# Editing an antibody Fv against a bacterial glutathione S-transferase

The target was a glutathione S-transferase from Pseudomonadota, a member of an enzyme family that joins glutathione to electrophilic compounds. The site centred on two strands and their connecting loop, with helical patches nearby.

Target sequence: MITFYTYPGPNSRKAQIMLEESGEAYETRTVDITKGEQFDPAYLRISPNNKIPAIVDHTPSGDVPVFETAAILIYLAEKTRRLLPAAGPGRIDVMAWLVWGTGGVGGTLPQLHHYADLPERVPGTVERFATEAVRLFNVLERRLKDREYICGDYSIADIPTFCSAAGWLGRVRELSDGKLGETPAIDRWLKAVASRPAVKRVG

Starting Fv: VH: QVQLVQSGAEVKKPGASVKVSCKASGYTDIFSSSHWVRQAPGQGLEWMGRISIFTGYTKYAPRLQDRVTMTRDTSTSTVYMELSSLRSEDTAVYYCARPQGDGPMAYWGQGTTVTVSS VL: DVVMTQSPLSLPVTLGQPASISCKSSQSLVDLRGNNLLHWFQQRPGQSPRRLIYKASNRASGVPDRFSGSGSGTDFTLKISRVEAEDVGVYYCMQDLEDPLTFGQGTRLEIK

The two are predicted to dock like this:
């Protein structure tokens, strides 16, 4: 039984898709970030980075708190033996693309949106982050040309990058003045991931 | 210096309930669970269930889950085990236990004798 | 439920001689990290249980080095290299891989 600490919005979606893919029983507890609840001392003991999401797994041998989306995905994949190879080069490949998706893509797109939405533009900022976003999506397009999913089979590497691309691919095209061209492999991949029952249940 | 101190012995009639307390001192791991284990006279150990100290999540042994309730009071560092609809077969010593690190049941209470008699 | 079967159930031993207790589980106790979630407890007469060994082979703090644990998967052994008078009591194995947590029946160690 897992307690999932979250708040409605795009950041919760990545971990929730993995919870649904895992088949694990879970209950949701709201951490209202608009009221600063992510800073409550009780929550900080689960998520010291003061961010959502986080989980607590109530295992027979003790409670296991996990924060960071990538760590949550790895934990659930290892627990269930799903969406992450147990050993070998395939496991390393999934880990690399997972970190690329959470650190690279997931680190770049929120910055792009932050500076694009400021009342006054800070010179160079939108341009810098849009250029990096275009580069990252071009890497993804090349990776998907001859693969159904990022690492061949569907894996935890797909989930965070899917959430980012589904939400922000169009916005990146707009903010880059069309420097991000057509992405037919990403478009096919988005449809494939979106059609999964677990993804549909999260919405 | 971890100590688990339990409430005193109890004598109950069939059909009654009993609530045993276990107060922890010196214990700092908030993600631990407190376990309850009982031992009927001359018998082995029987796991009754656990309660997560921080979240209050409970898991009970299937044989007891319709009669046992575990709660905690974080302000007093105390956990409680309540067993209802007592039978003579519930006569036992009741223990609380807690882990140390990643090893289970490192610390045990002194035990609470519950006697169920007509 | 995971069934834990101890043998022997009664173990008379001469002082200074070795003792060995077997615990078998109805399924593997290996978790996904490779740990054996099998633990040993001692209960002296009139006392609460005391943890001796955790995760099959790790001796708990304060436990004499004459106690050792071994085994993996479904077959586990507790050994006492030289039995002392203070070792009299009942020994239990326990698993915490799956709910419900389950104990063996106990092995009563006595001095001949």
């Amino acid at each position: 039984m897992i307690t999932f600490y979250t708040y409605p919005g795009p950041n919760s979606r990545k971990a929730q898709i993995m919870l649904e893919e895992s088949g694990e029983a879970y209950e949701t507890r709201t951490v209202d970030i608009t009221k600063g609840e992510q800073f409550d001392p009780a929550y900080l003991r689960i998520s010291p980075n003061n961010k959502i999401p986080a989980i607590v797994d109530h295992t027979p041998s003790g409670d296991v708190p996990v924060f960071e989306t990538a760590a949550i995905l790895i934990y659930l994949a290892e627990k269930t033996r799903r969406l992450l190879p147990a050993a070998g080069p395939g496991r390393i490949d999934v880990m690399a693309w997972l970190v690329w998706g959470t650190g690279g893509v997931g680190g770049t797109l929120p910055q792009l949106h932050h500076y694009a939405d400021l009342p006054e533009r800070v010179p160079g900022t939108v341009e810098r982050f849009a250029t990096e976003a275009v580069r990252l999506f071009n890497v993804l397009e090349r990776r998907l040309k001859d693969r159904e999913y990022i690492c061949g089979d569907y894996s935890i590497a797909d989930i965070p990058t899917f959430c980012s691309a589904a939400g922000w691919l169009g916005r990146v095209r707009e903010l880059s003045d069309g420097k991000l061209g057509e992405t037919p492999a990403i478009d096919r991949w988005l449809k494939a991931v979106a059609s999964r029952p677990a993804v549909k249940r999260v919405g | 210096q971890v100590q688990l101190v339990q409430s005193g012995a109890e004598v109950k009639k069939p059909g009654a309930s009993v609530k045993v307390s276990c107060k922890a001192s010196g214990y700092t791991d908030i993600f631990s669970s407190s376990h309850w284990v009982r031992q009927a006279p001359g018998q082995g150990l029987e796991w009754m269930g656990r309660i997560s100290i921080f979240t209050g999540y409970t898991k009970y042994a299937p044989r007891l889950q319709d009669r046992v309730t575990m709660t905690r009071d974080t302000s007093t560092s105390t956990v409680y085990m309540e067993l209802s609809s007592l039978r003579s077969e519930d006569t036992a010593v009741y223990y609380c236990a807690r882990p140390q690190g990643d090893g289970p049941m490192a610390y045990w209470g002194q035990g609470t004798t519950v006697t169920v008699s007509s | 439920d995971v069934v834990m079967t101890q043998s022997p159930l009664s173990l008379p031993v001469t002082l200074g001689q070795p003792a060995s207790i077997s615990c078998k589980s109805s399924q593997s106790l290996v978790d996904l990290r490779g740990n054996n979630l099998l633990h040993w407890f001692q209960q002296r007469p009139g006392q609460s249980p005391r943890r001796l060994i955790y995760k099959a082979s790790n001796r708990a703090s304060g436990v004499p080095d004459r106690f050792s644990g071994s085994g993996s998967g479904t077959d586990f052994t507790l050994k006492i290299s030289r039995v002392e008078a203070e070792d009299v009591g009942v020994y239990y194995c326990m698993q915490d891989l799956e709910d419900p947590l389950t104990f063996g029946q106990g092995t009563r160690l006595e001095i001949k």

Heavy- and light-chain residues carry the prefixes H: and L:, and target residues carry none. Numbering runs sequentially along each chain and follows no antibody scheme. All structures and binding outcomes here were computed, and none was measured.

In the starting model, H:R50 hydrogen-bonded to the backbone of H58 and T59, and H:S52 to D63, while H:Y57 lay against M1 and H58. H:I30, H:F31 and H:F54 together covered the helical patch of A42, R45 and I46. CDR-L3 met the loop at P60 and S61, and L:L32 rested on K79 and R81.

## Step 1: H:R50Y and H:Y57Q

The CDR-H2 edits H:R50Y and H:Y57Q were predicted to weaken binding greatly relative to the starting design. The tyrosine kept arginine's bond to the H58 backbone and its contact with P60, but lost the bond to T59. The glutamine still lay against M1 and H58. H:H35 and H:P99 gained contacts with the target loop as L:D96 and L:D99 lost theirs, suggesting an unfavorable shift in how the loop was held.

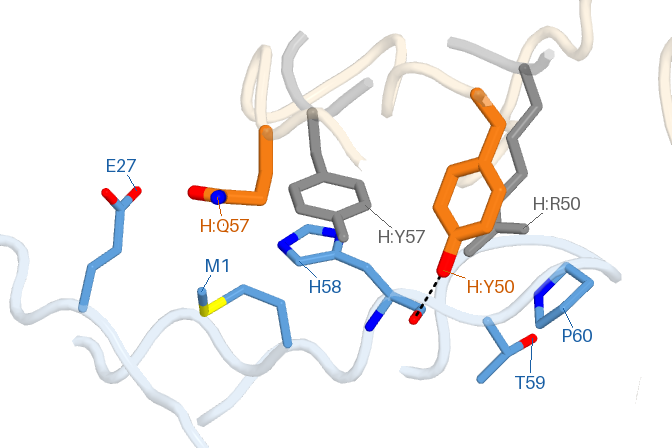
H:R50Y and H:Y57Q near M1, H58, T59 and P60, with old side chains in gray, new ones in orange and target residues in blue. These views use one predicted model apiece and draw its polar contacts as dashes; the text counts only contacts that most of the models share.

## Step 2: H:R50K and H:Y57F

The predicted effect of H:R50K with H:Y57F was negative. Lysine preserved the charge but bonded only to the T59 backbone, giving up H58 and P60, and two CDR-L3 contacts with the loop also disappeared. Phenylalanine kept the tyrosine's partners. Arginine's broad guanidinium group may bridge neighboring backbone carbonyls better than a single amine can.

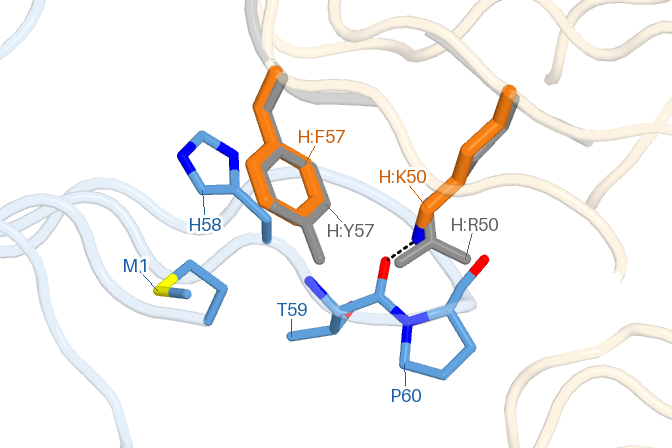
H:R50K and H:Y57F beside M1, H58, T59 and P60.

## Step 3: H:R50M and H:F54R

Combining H:R50M with H:F54R was predicted to be severely damaging. The complex could not be modelled reliably, so the new contacts were unknown. Methionine cannot donate arginine's side-chain hydrogen bonds, and H:F54R put a charge where a ring had covered the nonpolar A42 and I46. Either could have contributed.

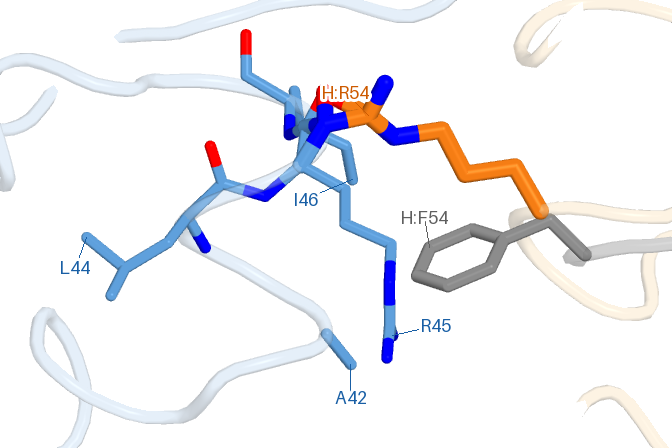
H:F54R with target residues A42, L44, R45 and I46.

## Step 4: H:R50Y and H:F54P

H:R50Y, now paired with H:F54P, was predicted to diminish binding sharply. No trustworthy placement of the Fv emerged. Besides removing the arginine that held the target loop, the pair replaced the ring over A42 and I46 with proline, whose constrained backbone may have distorted CDR-H2.

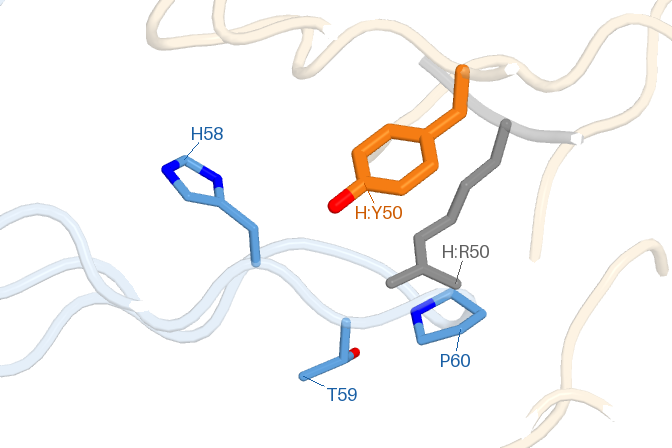
H:R50Y with H58, T59 and P60.

## Step 5: H:R50Y and H:S52R

H:R50Y and H:S52R together were predicted to be very harmful. The bound arrangement was too uncertain to interpret. An arginine at H:52 might in principle pair with D63, but it is far longer than the serine that had bonded there and may not have fitted. It evidently did not make up for the arginine removed from H:50.

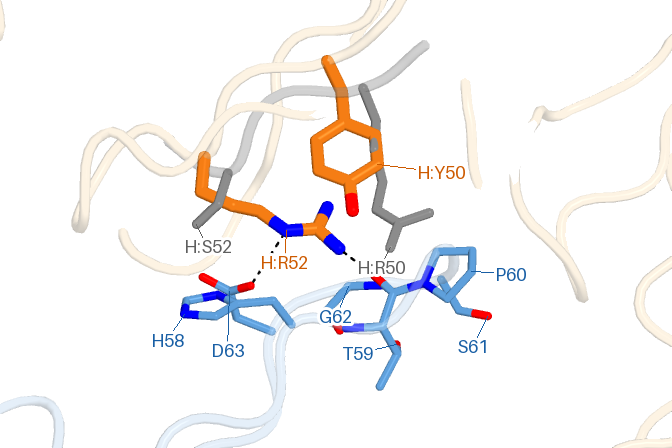
H:S52R and H:R50Y with the target segment from H58 to D63.

## Step 6: H:I30Y and L:D96Y

Two new tyrosines, H:I30Y in CDR-H1 and L:D96Y in CDR-L3, were predicted to be tolerated but brought no gain, and neither was kept. H:Y30 leaned on R45 as isoleucine had. L:Y96 only grazed P60 and S61, where aspartate had sat against S61, and L:D99 lost contact with P60. The added bulk seemed to find no useful new surface.

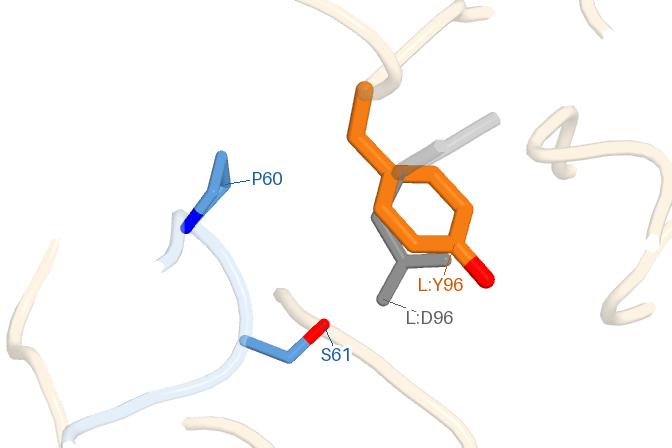
L:D96Y next to P60 and S61.

## Step 7: H:Y57W and L:L97I

H:Y57W with L:L97I left predicted binding about the same. Tryptophan covered M1 and H58 as tyrosine had, while L:I97 lost the leucine's faint contact with P60. H:H35 gained a hold on P60 and H:F54 reached R45, but the bond from H:R50 to T59 and two CDR-L3 contacts were lost. These changes may have cancelled out.

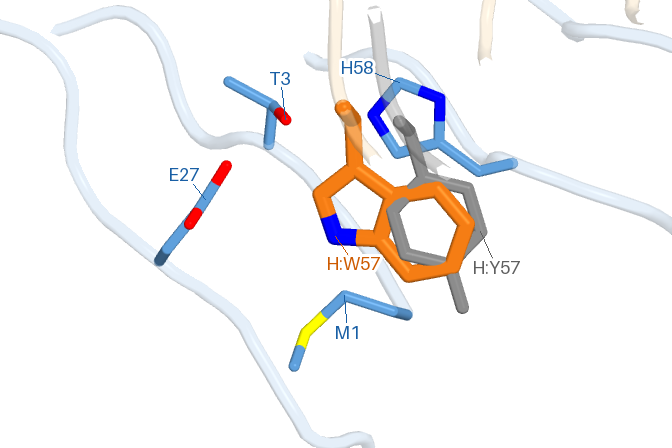
H:Y57W among M1, T3, E27 and H58.

## Step 8: H:S52Y and H:Y57S

For H:S52Y plus H:Y57S, the predicted effect was strongly negative. No dependable bound structure was obtained, even with H:R50 intact. Tyrosine may have crowded the space where serine bonded to D63, and serine at H:57 offered little to replace the ring against M1 and H58.

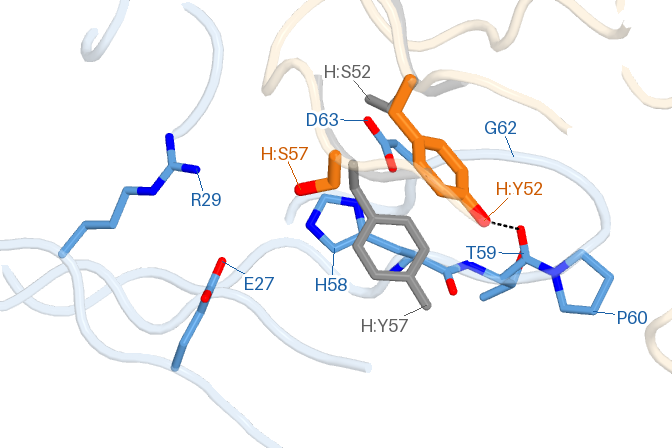
H:S52Y and H:Y57S with R29, H58, T59, P60 and D63.

## Step 9: H:F31K and H:R50F

H:F31K and H:R50F were predicted to weaken binding by a wide margin. The Fv's position was again unresolved. H:F31 had nestled against R45, I46 and P65 while pairing its backbone with that of D63. Lysine there would trade a nonpolar ring for a positive charge near R45, and phenylalanine at H:50 could not supply arginine's hydrogen bonds. The two effects could not be separated.

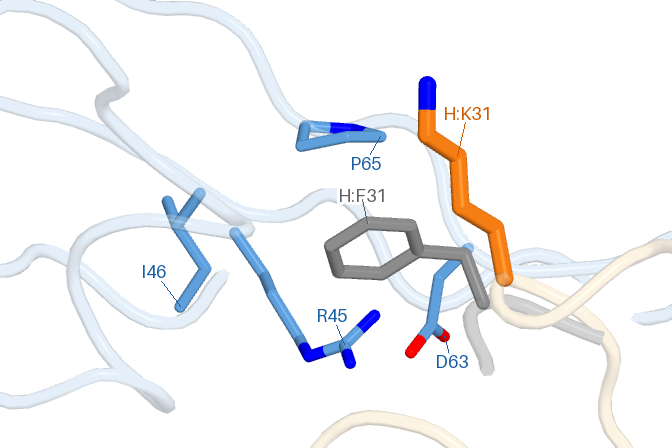
H:F31K with R45, I46, D63 and P65.

## Step 10: H:T28V and L:D99E

H:T28V and L:D99E were predicted to be harmless, though no improvement. H:28, in CDR-H1, had no lasting target contact with either side chain. The longer glutamate in CDR-L3 merely brushed P60, on which aspartate had rested. New bonds from H:S33 and H:H35 to the P60 backbone perhaps offset lost light-chain contacts with P60, S61 and K79.

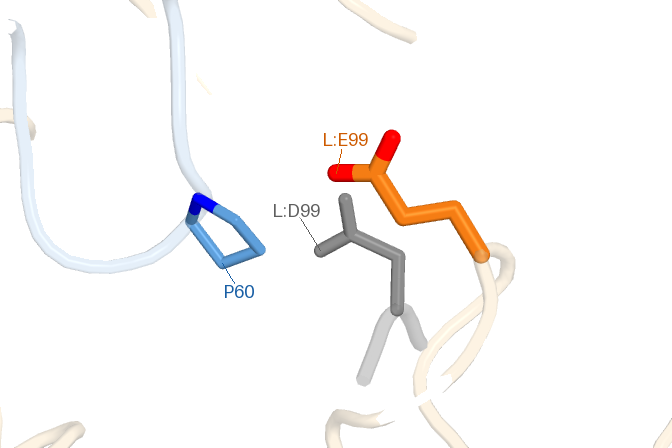
L:D99E beside P60.

## Step 11: H:Y57F and H:D102E

The predicted effect of H:Y57F with H:D102E was neutral, so the starting design remained the running best. Phenylalanine kept the contacts with M1 and H58, and neither acid at H:102 in CDR-H3 engaged the target consistently. The tyrosine hydroxyl therefore looked dispensable, which pointed to H:R50K as the likelier cause of the loss in step 2.

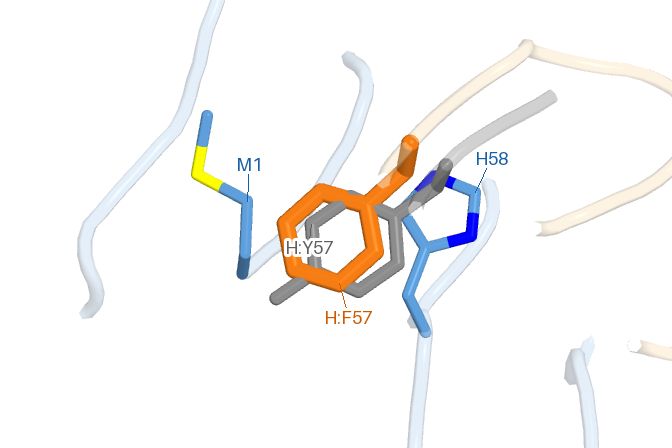
H:Y57F beside M1 and H58.

## Step 12: L:L32Q and L:R33W

The CDR-L1 edits L:L32Q and L:R33W were predicted to strengthen binding, and both entered the running best. Leucine had touched K79 and R81, whereas glutamine lay against E78 and K79. L:R33 had made no stable contact, but tryptophan settled against Y75 and hydrogen-bonded to E78. An indole offers both a broad face and an NH donor, which plausibly suited this helix, although neither edit was tested alone.

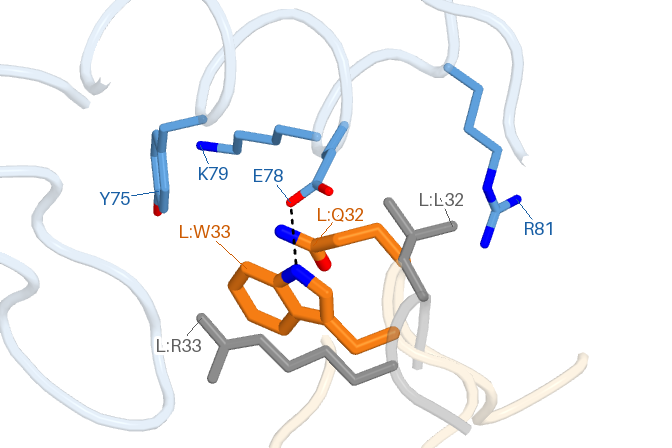
L:L32Q and L:R33W near Y75, E78, K79 and R81.

## Step 13: H:R50L and H:F54L

Against the new running best, H:R50L and H:F54L were predicted to be highly damaging. H:L50 lost both bonds to the H58 and T59 backbone and scarcely reached P60. H:L54 touched only I46, where phenylalanine in the running best had covered A42, R45 and I46. Leaving those backbone carbonyls without their partner was a plausible cost.

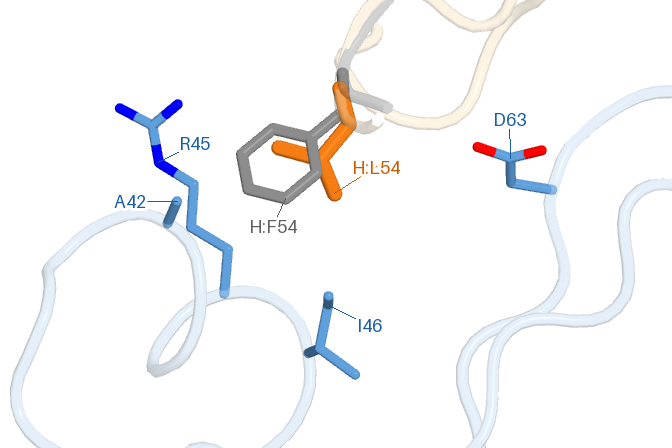
H:F54L with A42, R45, I46 and D63.

## Step 14: H:F54I and L:Q32S

H:F54I with L:Q32S was predicted to be advantageous, and both were carried forward. Serine gave up glutamine's contact with E78 but stayed against K79 and bonded to its backbone. L:W33 gained packing against E78 and K79, perhaps because its smaller neighbor left room.

Isoleucine at H:54 kept only I46 of phenylalanine's partners, just as leucine had. This suggested that the gain arose in CDR-L1 and that step 13 had suffered mainly from H:R50L, though the paired edits proved neither point.

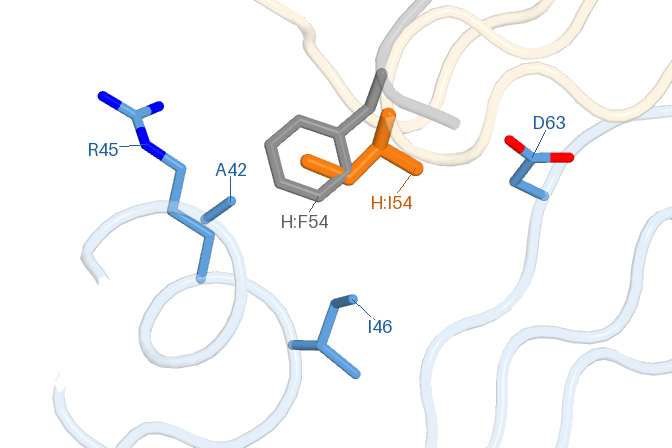
H:F54I with A42, R45, I46 and D63.

## Step 15: H:P99G and L:D96S

H:P99G and L:D96S were predicted to boost binding, and the running best took up both. Aspartate had simply rested against S61, whereas serine kept that contact and added hydrogen bonds through its backbone and side chain. H:R50 regained T59 and P60, which it had not been contacting in the preceding best, and H:F31 added packing against D63. Neither proline nor glycine at H:99 held a steady contact, so any contribution there was probably indirect, perhaps through a more flexible CDR-H3.

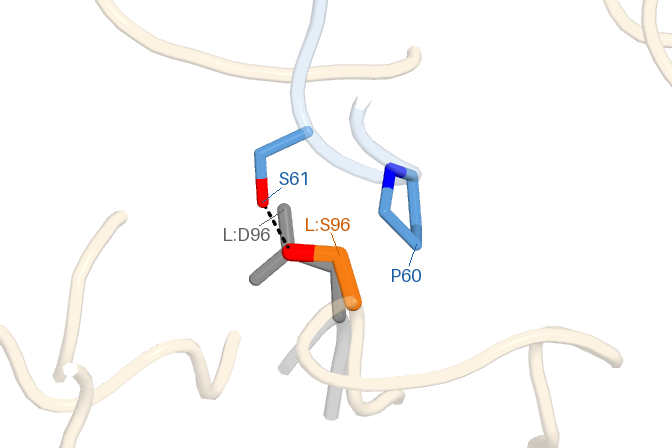
L:D96S next to P60 and S61.

## Step 16: H:I30L and H:S52T

The conservative edits H:I30L and H:S52T were predicted to diminish binding and were dropped. Leucine still met R45, and threonine kept the bond to D63 while also pressing against it. Nearby, H:I54 moved from I46 to R45, and H:T55 exchanged its bonds to R29 and H58 for one to D63. The extra methyl group at H:52 may have displaced CDR-H2, but a part for H:I30L could not be excluded.

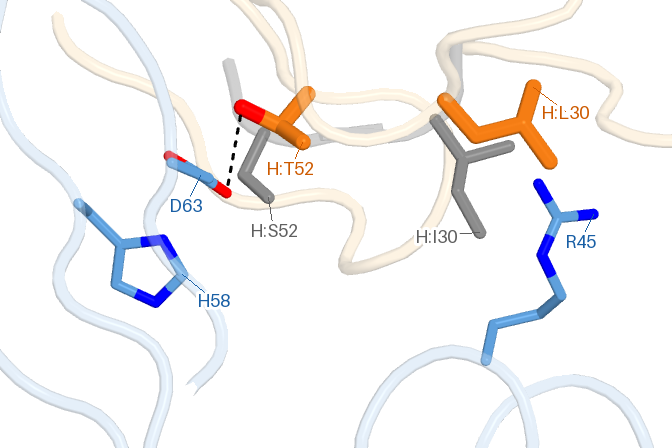
H:S52T and H:I30L with R45, H58 and D63.

## The best design: H:F54I, H:P99G, L:L32S, L:R33W and L:D96S

The design from step 15 was the best overall. It was predicted to bind far more strongly than the starting Fv, and its interface was modelled with confidence.

Final Fv: VH: QVQLVQSGAEVKKPGASVKVSCKASGYTDIFSSSHWVRQAPGQGLEWMGRISIITGYTKYAPRLQDRVTMTRDTSTSTVYMELSSLRSEDTAVYYCARGQGDGPMAYWGQGTTVTVSS VL: DVVMTQSPLSLPVTLGQPASISCKSSQSLVDSWGNNLLHWFQQRPGQSPRRLIYKASNRASGVPDRFSGSGSGTDFTLKISRVEAEDVGVYYCMQSLEDPLTFGQGTRLEIK

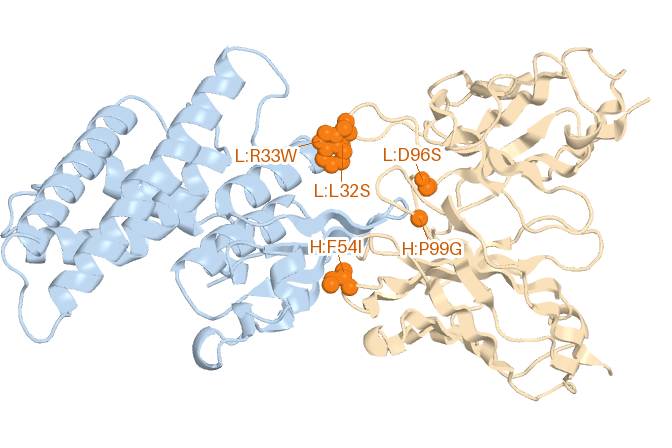
The whole final complex, with the target in pale blue, the binder in pale orange and side chains that differ from the start as orange spheres.

## What the predictions favored

At the central loop, the predictions favored hydrogen bonds from both chains: arginine at H:50 to the backbone of H58 and T59, and a small hydroxyl residue at L:96 to S61, the latter introduced alongside glycine at H:99. L:D99 and L:L101 lay against P60. Beside the loop, serine at H:52 suited D63, and tyrosine, phenylalanine or tryptophan at H:57 served to cover M1 and H58.

One helical patch, around R45 and I46, took nonpolar side chains: H:I30, H:F31 and H:I54, the last showing that a ring was not required at H:54. The other, at Y75, E78 and K79, favored tryptophan at L:33 next to a small polar residue at L:32.

The clearest thing to avoid was replacing H:R50, since every pair of edits that did so was predicted to be harmful, even with lysine. Enlarging H:S52 also always accompanied a predicted loss. Positive charge at H:31 or H:54, proline at H:54 and small or polar nonaromatic residues at H:57 were suspect too, but each appeared only alongside an edit at H:50 or H:52, so its own cost remained unknown.